# Tuning a minibinder against the RelE toxin

RelE is the toxin of a bacterial toxin–antitoxin pair, also called an addiction module.

Target sequence: MVTEWSIETYETSGGSKPVDEFIQKQQPKTIAKIIHHNILLRQYGNRLGMPHAKNLGSGLFELRIRGKEEIRIFYCFKQKTVFLLHAFKKQTRKTPQRELEVALKRIEELLT

Starting minibinder, 63 residues: MKTINELIEEYAEGAREFMASIGGFMDADEIMARMDYIMEADEDSPEFDRFVRYLQDFMRRNQ

Here is the predicted structure of the unmutated complex.
Amino acid sequence: MVTEWSIETYETSGGSKPVDEFIQKQQPKTIAKIIHHNILLRQYGNRLGMPHAKNLGSGLFELRIRGKEEIRIFYCFKQKTVFLLHAFKKQTRKTPQRELEVALKRIEELLT
Amino acid sequence: MKTINELIEEYAEGAREFMASIGGFMDADEIMARMDYIMEADEDSPEFDRFVRYLQDFMRRNQ
């Protein structure tokens, strides 16, 4: 299969990959759903929309993995690459701003 | 630790093997369409459970 996009995950200055670490800590059913949604993201790129993806503006997007566990992955595009910036489990509405700030800092670092 | 791209490739290979085990040969587009259906189904459904268990076993066998 020829895909139009590639996926990369944010890497800290220390060499860790928080999104990859987050994914592997999830339960098997959640991991399978996360992987499937990333396959959709790789296939469709910026054409992936609701209910799977939401445009948050300013080049930031939200991948929405819905189910018994609600997972969100913030991402952006650079050329033909999707960069996964930050992943979290949405447990309450009161934490979205803090998670958004993590992603915004990482976009700034990535785009220099 | 496995990267997201390694997980994606294992998922794709595992899905292909799963589909062959339950119904016969499918091309990549048909497999993906079937996986879309399963992954959008109820997480409590037998089909969802069966695939996830198969995928876990597949990944364990191919380490």

The site centers on the target's helical stretch from Pro28 to Arg42, where Ile35, His36 and Ile39 lie among charged neighbors. Asp20 through Gln24, a strand carrying Ile7 and Thr9, and a loop carrying Lys68 flank it.

All structures and binding outcomes here are computed, not measured. Each variant is built on the best design so far, the incumbent, and its changes carry forward only if it takes over that role.

## 1. I4L/V52A

Binder Ile4, in helix 1, rests against target Thr9 and Asn38, while Val52, in helix 3, touches target Pro28 and Lys29. The variant is predicted to bind more loosely. Leucine keeps those contacts, but alanine no longer reaches Pro28. Lost packing may contribute, though neither change is isolated.

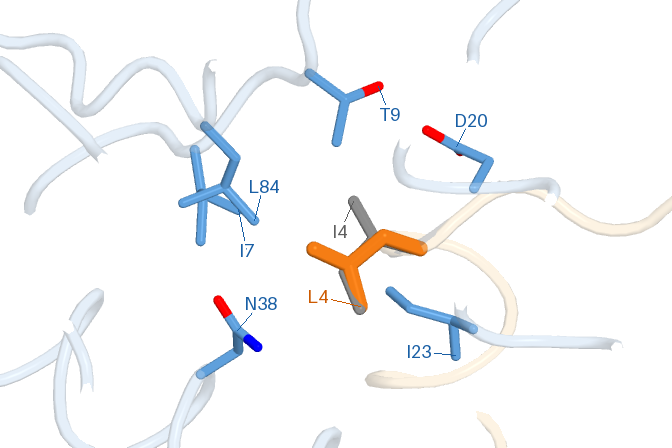
I4L near target Thr9, Asp20 and Asn38, with the old side chain gray, the new one orange and target residues blue. Only one of the repeated predictions is pictured each time, with dashes for its possible hydrogen bonds; the text counts only contacts that most of the models share.

## 2. I8W/Y11N

In helix 1, binder Ile8 meets target Asn38 and Ile39. Tyr11 covers target Ile35, His36 and Ile39, hydrogen bonding to the histidine. Predicted affinity declines sharply. Tryptophan touches Ile39 and Arg42, while asparagine retains only Ile35. Small, polar asparagine probably covers this greasy patch poorly, and tryptophan may be too bulky.

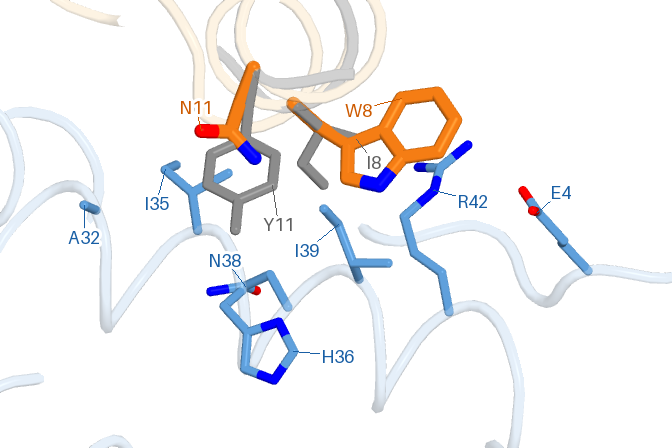
I8W/Y11N beside target Ile35, His36, Ile39 and Arg42.

## 3. I8L/D44E

Binder Ile8 contacts target Asn38 and Ile39, and loop residue Asp44 forms a salt bridge with target Lys68. The modelled effect is roughly neutral, so the incumbent stays. Leucine adds Ile35 and Arg42, and glutamate preserves the bridge. Both changes conserve their chemistry, which may explain the tie.

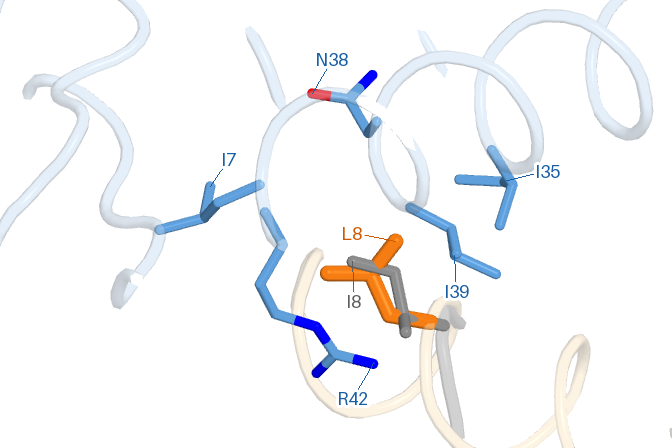
I8L among target Ile35, Asn38, Ile39 and Arg42.

## 4. L7I/D44L

Binder Leu7, in helix 1, leans on target Ile35, while Asp44 pairs with target Lys68. Computed binding is looser. Isoleucine still meets Ile35, but the new leucine only grazes Lys68. Losing that charge pair is a plausible cost.

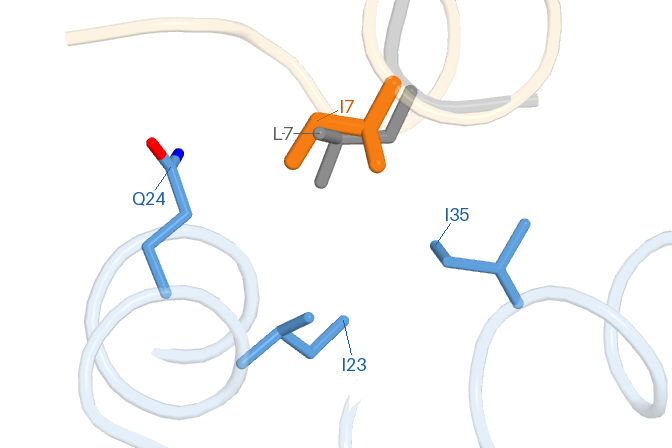
L7I near target Ile23, Gln24 and Ile35.

## 5. L7M/E30A

Binder Leu7 touches only target Ile35, and Glu30, in helix 2, has no lasting target contact. Predicted affinity improves, making this the new incumbent. Methionine keeps Ile35 and reaches Ile23 and Gln24, while binder Ile8 also gains Ile35. A longer, flexible chain seems to suit this spot, although Ala30 could help without touching the target.

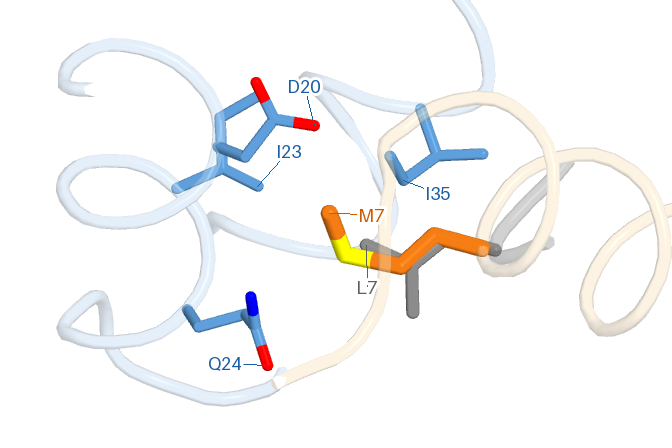
L7M with target Ile23, Gln24 and Ile35.

## 6. I8L/M39K

Binder Ile8 now sits against target Ile35 and Ile39, and Met39, in helix 2, against target Lys33 and His36. The model finds this pair destabilizing for binding. Leucine adds Asn38 and Arg42, but lysine makes no stable contact. Since I8L was tolerated earlier, suspicion falls on placing a positive charge near target Lys33.

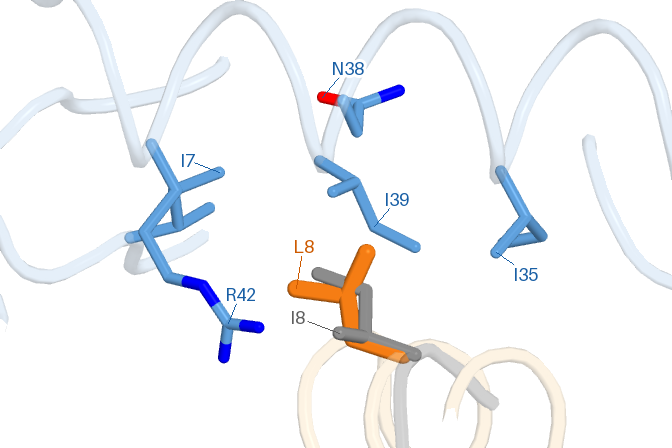
I8L beside target Ile35, Asn38, Ile39 and Arg42.

## 7. A28P/V52A

Binder Ala28, in helix 2, makes no regular target contact, whereas Val52 touches target Pro28 and Lys29. The variant is expected to bind more loosely. Alanine again loses Pro28, suggesting that valine's bulk is useful. The new proline stays off the target but could disturb its own helix.

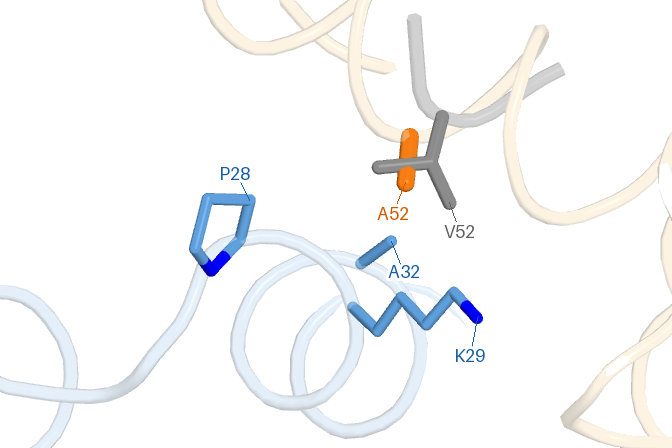
V52A opposite target Pro28, Lys29 and Ala32.

## 8. M35L/E43P

Binder Met35, in helix 2, brushes target His36. Loop residue Glu43 forms a salt bridge with target Lys33 and hydrogen bonds with Lys29 and Lys68. Predicted affinity holds about steady, leaving the incumbent in place. Leucine also just brushes His36, and proline makes only a backbone hydrogen bond to Lys33. Binder Asp44 switches its salt bridge from Lys68 to Lys33, perhaps compensating.

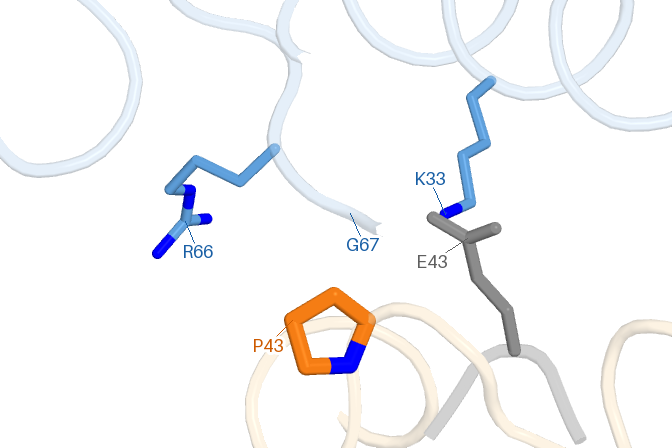
E43P near target Lys33, Arg66 and Gly67, with the old binder overlaid on the new pose.

## 9. M35K/E43D

The same binder positions change: Met35 at the edge of target His36, and Glu43 between target Lys33 and Lys68. The computed verdict is weaker binding. Aspartate keeps most of glutamate's interactions, but lysine finds no partner, and binder Met32 and Asp36 lose their target contacts. The trouble may lie in helix 2.

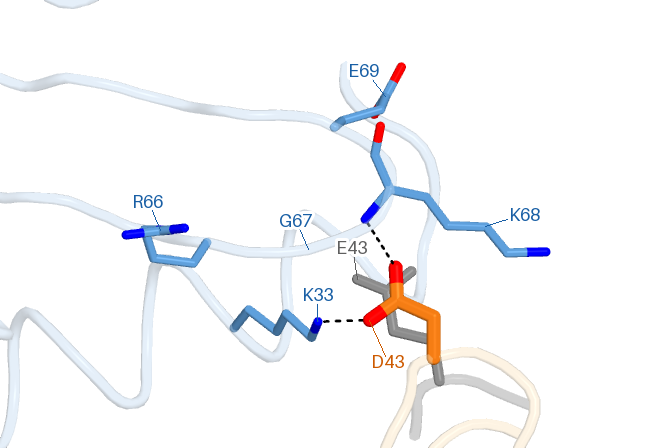
E43D with target Lys33, Gly67 and Lys68.

## 10. N5F/Y11F

Binder Asn5, in helix 1, hydrogen bonds to the backbone of target Ile7. Tyr11 spans target Ala32, Ile35, His36 and Ile39. Predicted binding is far looser. Phe5 gains contacts, including Ile23 and Leu84, but cannot make the hydrogen bond, and Phe11 keeps only the isoleucines. Binder Met1 and Lys2 also lose contacts, suggesting that the new bulk displaces the N-terminus.

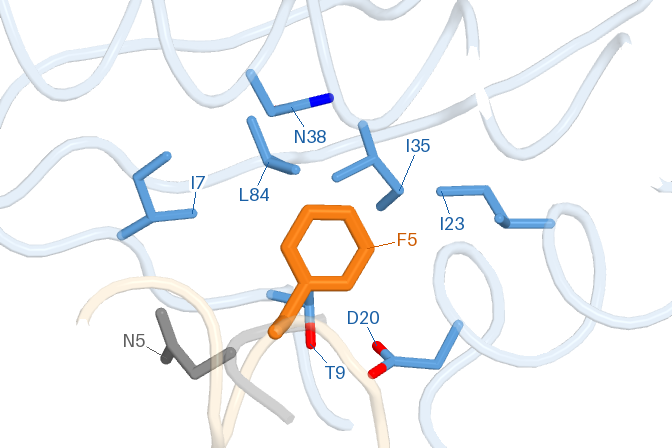
N5F among target Ile7, Thr9, Ile23, Asn38 and Leu84.

## 11. K2R/I4L

Binder Lys2, in the N-terminal loop, makes a backbone hydrogen bond to target Gln24. Ile4 now nestles among target Ile7, Thr9, Ile23 and Asn38. Modelled affinity declines. Arginine keeps the bond, but leucine loses Ile7 and Ile23, hinting that isoleucine's branching fits better.

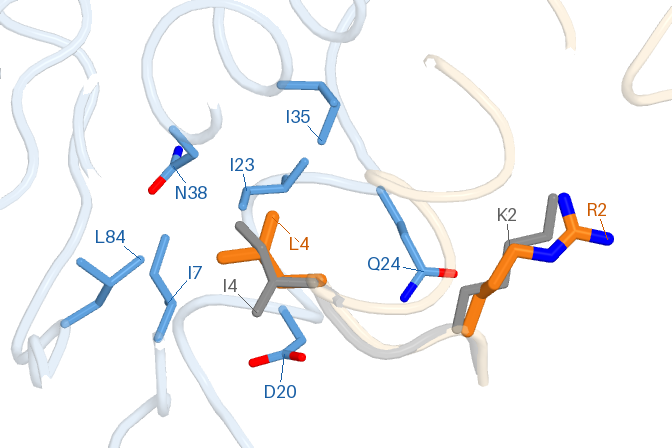
K2R/I4L near target Ile7, Ile23, Gln24 and Asn38.

## 12. I4F/I8F

Binder Ile4 occupies the pocket by target Ile7 and Ile23, while Ile8 meets target Ile35 and Ile39. The pair is predicted to be strongly destabilizing. Phe4 adds Leu84, and Phe8 trades Ile35 for Asn38 and Arg42. Binder Asn5 loses its hydrogen bond and Met7 leaves target Ile35, so the rings probably crowd helix 1.

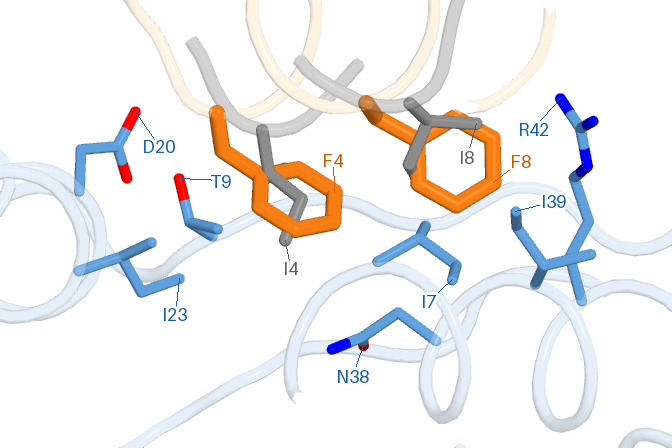
I4F/I8F against target Ile7, Ile23, Asn38, Ile39 and Arg42.

## 13. M7E/E43L

Binder Met7 touches target Ile23, Gln24 and Ile35, and Glu43 engages target Lys29, Lys33 and Lys68. Expected binding is looser. The new glutamate retains only Ile35, and leucine has no consistent contact. Putting charge on a greasy patch and removing it from a basic one could both hurt.

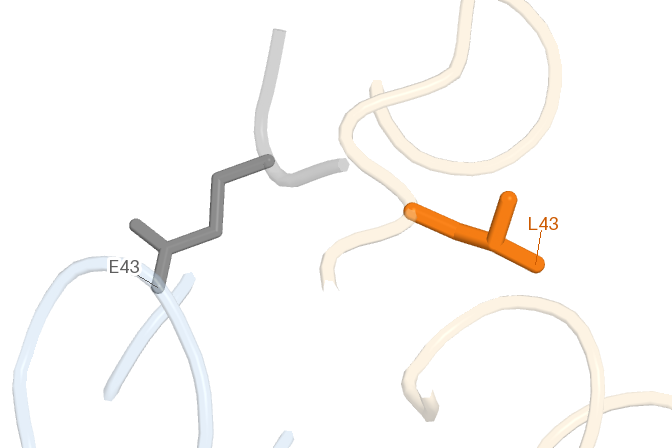
E43L, with the old binder overlaid on the new pose and no target residue near enough to draw.

## 14. M1L/Y11F

Binder Met1 lies against target Asp20 and Glu21, while Tyr11 covers and hydrogen bonds to target His36. Predicted affinity is essentially unchanged, and the incumbent remains. Leucine adds Gln24, and phenylalanine preserves all the tyrosine's packing. The hydroxyl looks dispensable, which points toward N5F as the main problem in variant 10.

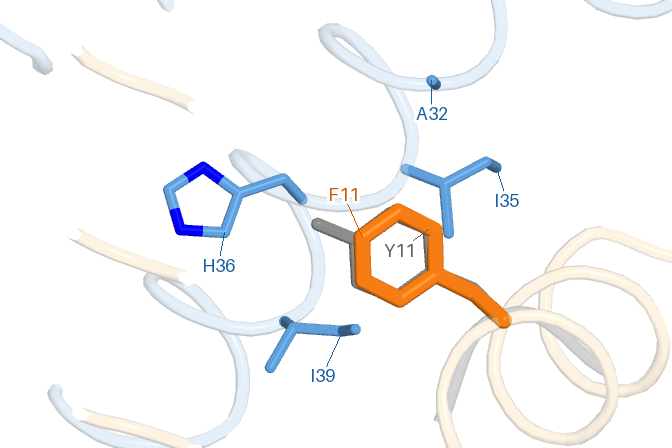
Y11F over target Ala32, Ile35, His36 and Ile39.

## 15. K2L/I4L

Binder Lys2 holds target Gln24 through its backbone, and Ile4 reaches target Ile7 and Ile23. The computed effect on binding is destabilizing. The backbone bond survives, but Leu4 again misses both isoleucines. Every I4L variant has fallen behind, implicating that change, though it never appears alone.

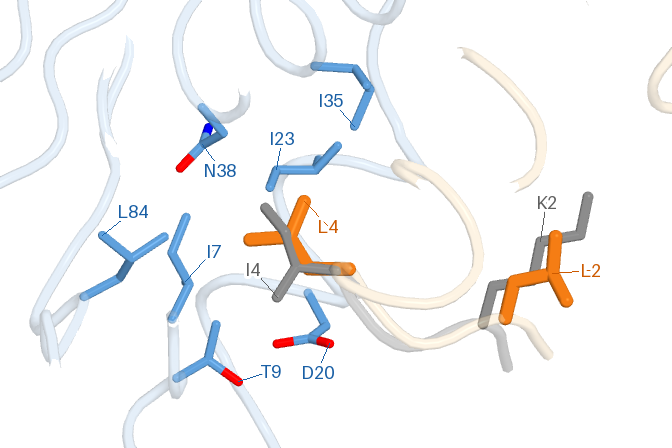
K2L/I4L near target Ile7, Thr9, Ile23 and Asn38.

## 16. Y11M/M39E

Binder Tyr11 spans target Ala32 through Ile39, and Met39 rests on target Lys33 and His36. The variant is predicted to bind much more loosely. Met11 loses Ile39 and the His36 hydrogen bond, while glutamate merely skims Lys33, His37 and Arg66. With either charge faring poorly at binder position 39, nonpolar packing seems preferable there, though the lost ring may matter too.

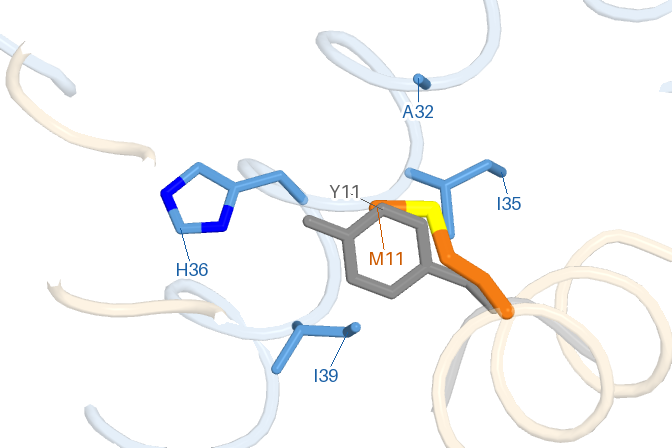
Y11M beside target Ala32, Ile35, His36 and Ile39.

## 17. M7F/D27E

Binder Met7 contacts target Ile23, Gln24 and Ile35, while loop residue Asp27 has no lasting target partner. Modelled affinity drops. Phenylalanine keeps those contacts and adds Ile31, and glutamate stays off the target. The contacts do not explain this result.

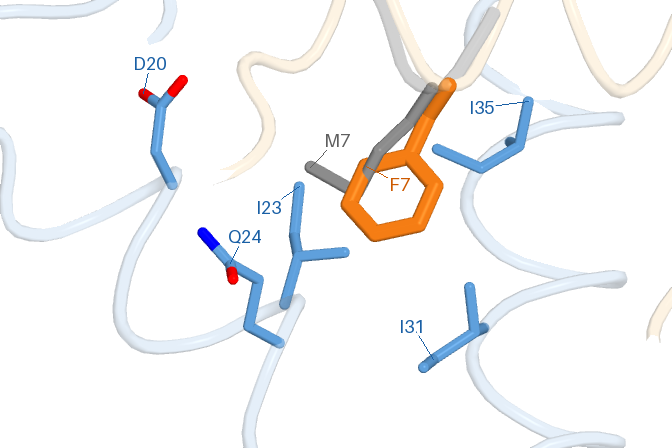
M7F among target Ile23, Gln24, Ile31 and Ile35.

## 18. I4E/N5R

Binder Ile4 fills its pocket and hydrogen bonds through its backbone to target Asp20, while Asn5 bonds to target Ile7's backbone. The prediction is weaker binding, and both bonds disappear. Glutamate leaves the pocket and lands near target Glu21, while arginine approaches target Lys17 and Arg42. Like-charge repulsion probably adds to the cost.

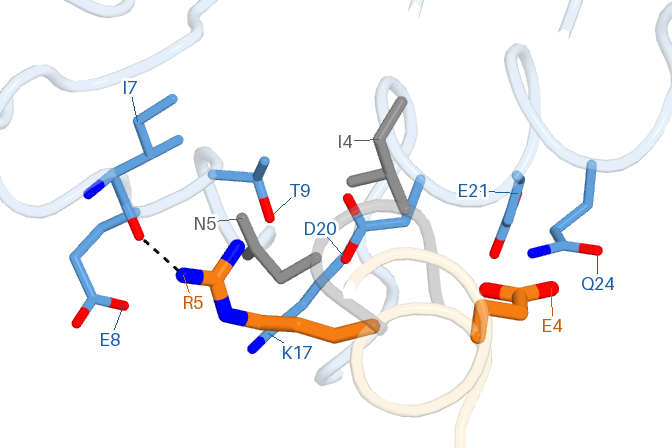
I4E/N5R near target Ile7, Lys17, Asp20 and Glu21, with the old binder overlaid on the new pose.

## 19. G14A/D36H

Binder Gly14, in helix 1, has no persistent target contact, and Asp36, in helix 2, hydrogen bonds to target His36. Predicted binding is tighter, so this becomes the incumbent. The new histidine lies against target His36 and Leu40. Binder Asp44 gains a salt bridge to target Lys29, though Glu9 loses its bridge to target Arg42 and Tyr11 its hydrogen bond. Broader packing may help, as may alanine stabilizing its helix without touching the target.

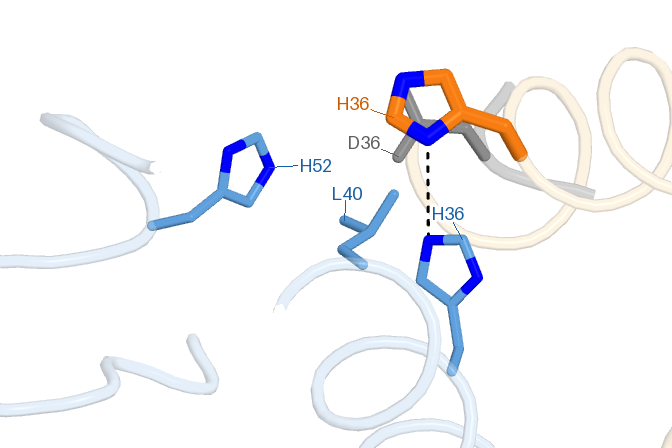
D36H with target His36, Leu40 and His52.

## What RelE wants from a binder

The best design carries L7M/G14A/E30A/D36H. Its modelled interface is confident, and its predicted binding is far better than the start's.

Final sequence: MKTINEMIEEYAEAAREFMASIGGFMDADAIMARMHYIMEADEDSPEFDRFVRYLQDFMRRNQ

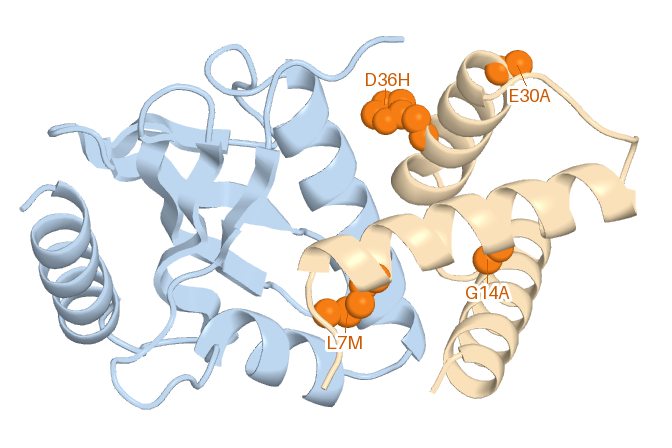
The final complex, with the target pale blue, the binder pale orange and the changed side chains as orange spheres.

Changes came in pairs, so individual preferences are inferences. On binder helix 1, the predictions favor isoleucine at 4, Asn5 bonding to the target's strand, and flexible methionine at 7. Position 8 accepts isoleucine or leucine, and position 11 suits an aromatic ring over target Ile35, His36 and Ile39.

Further along the binder, they favor histidine at 36, methionine at 39 and valine at 52, against target Pro28. The loop at 43 and 44 appears to need some negative charge facing target Lys29, Lys33 and Lys68, although the pairing can shift.

The predictions discourage aromatic bulk at binder positions 4, 5, 7 and 8, charged side chains at 4, 5, 7 and 39, and shrinking 11 or 52. Extra contacts offer little when they come at the expense of the surrounding fit.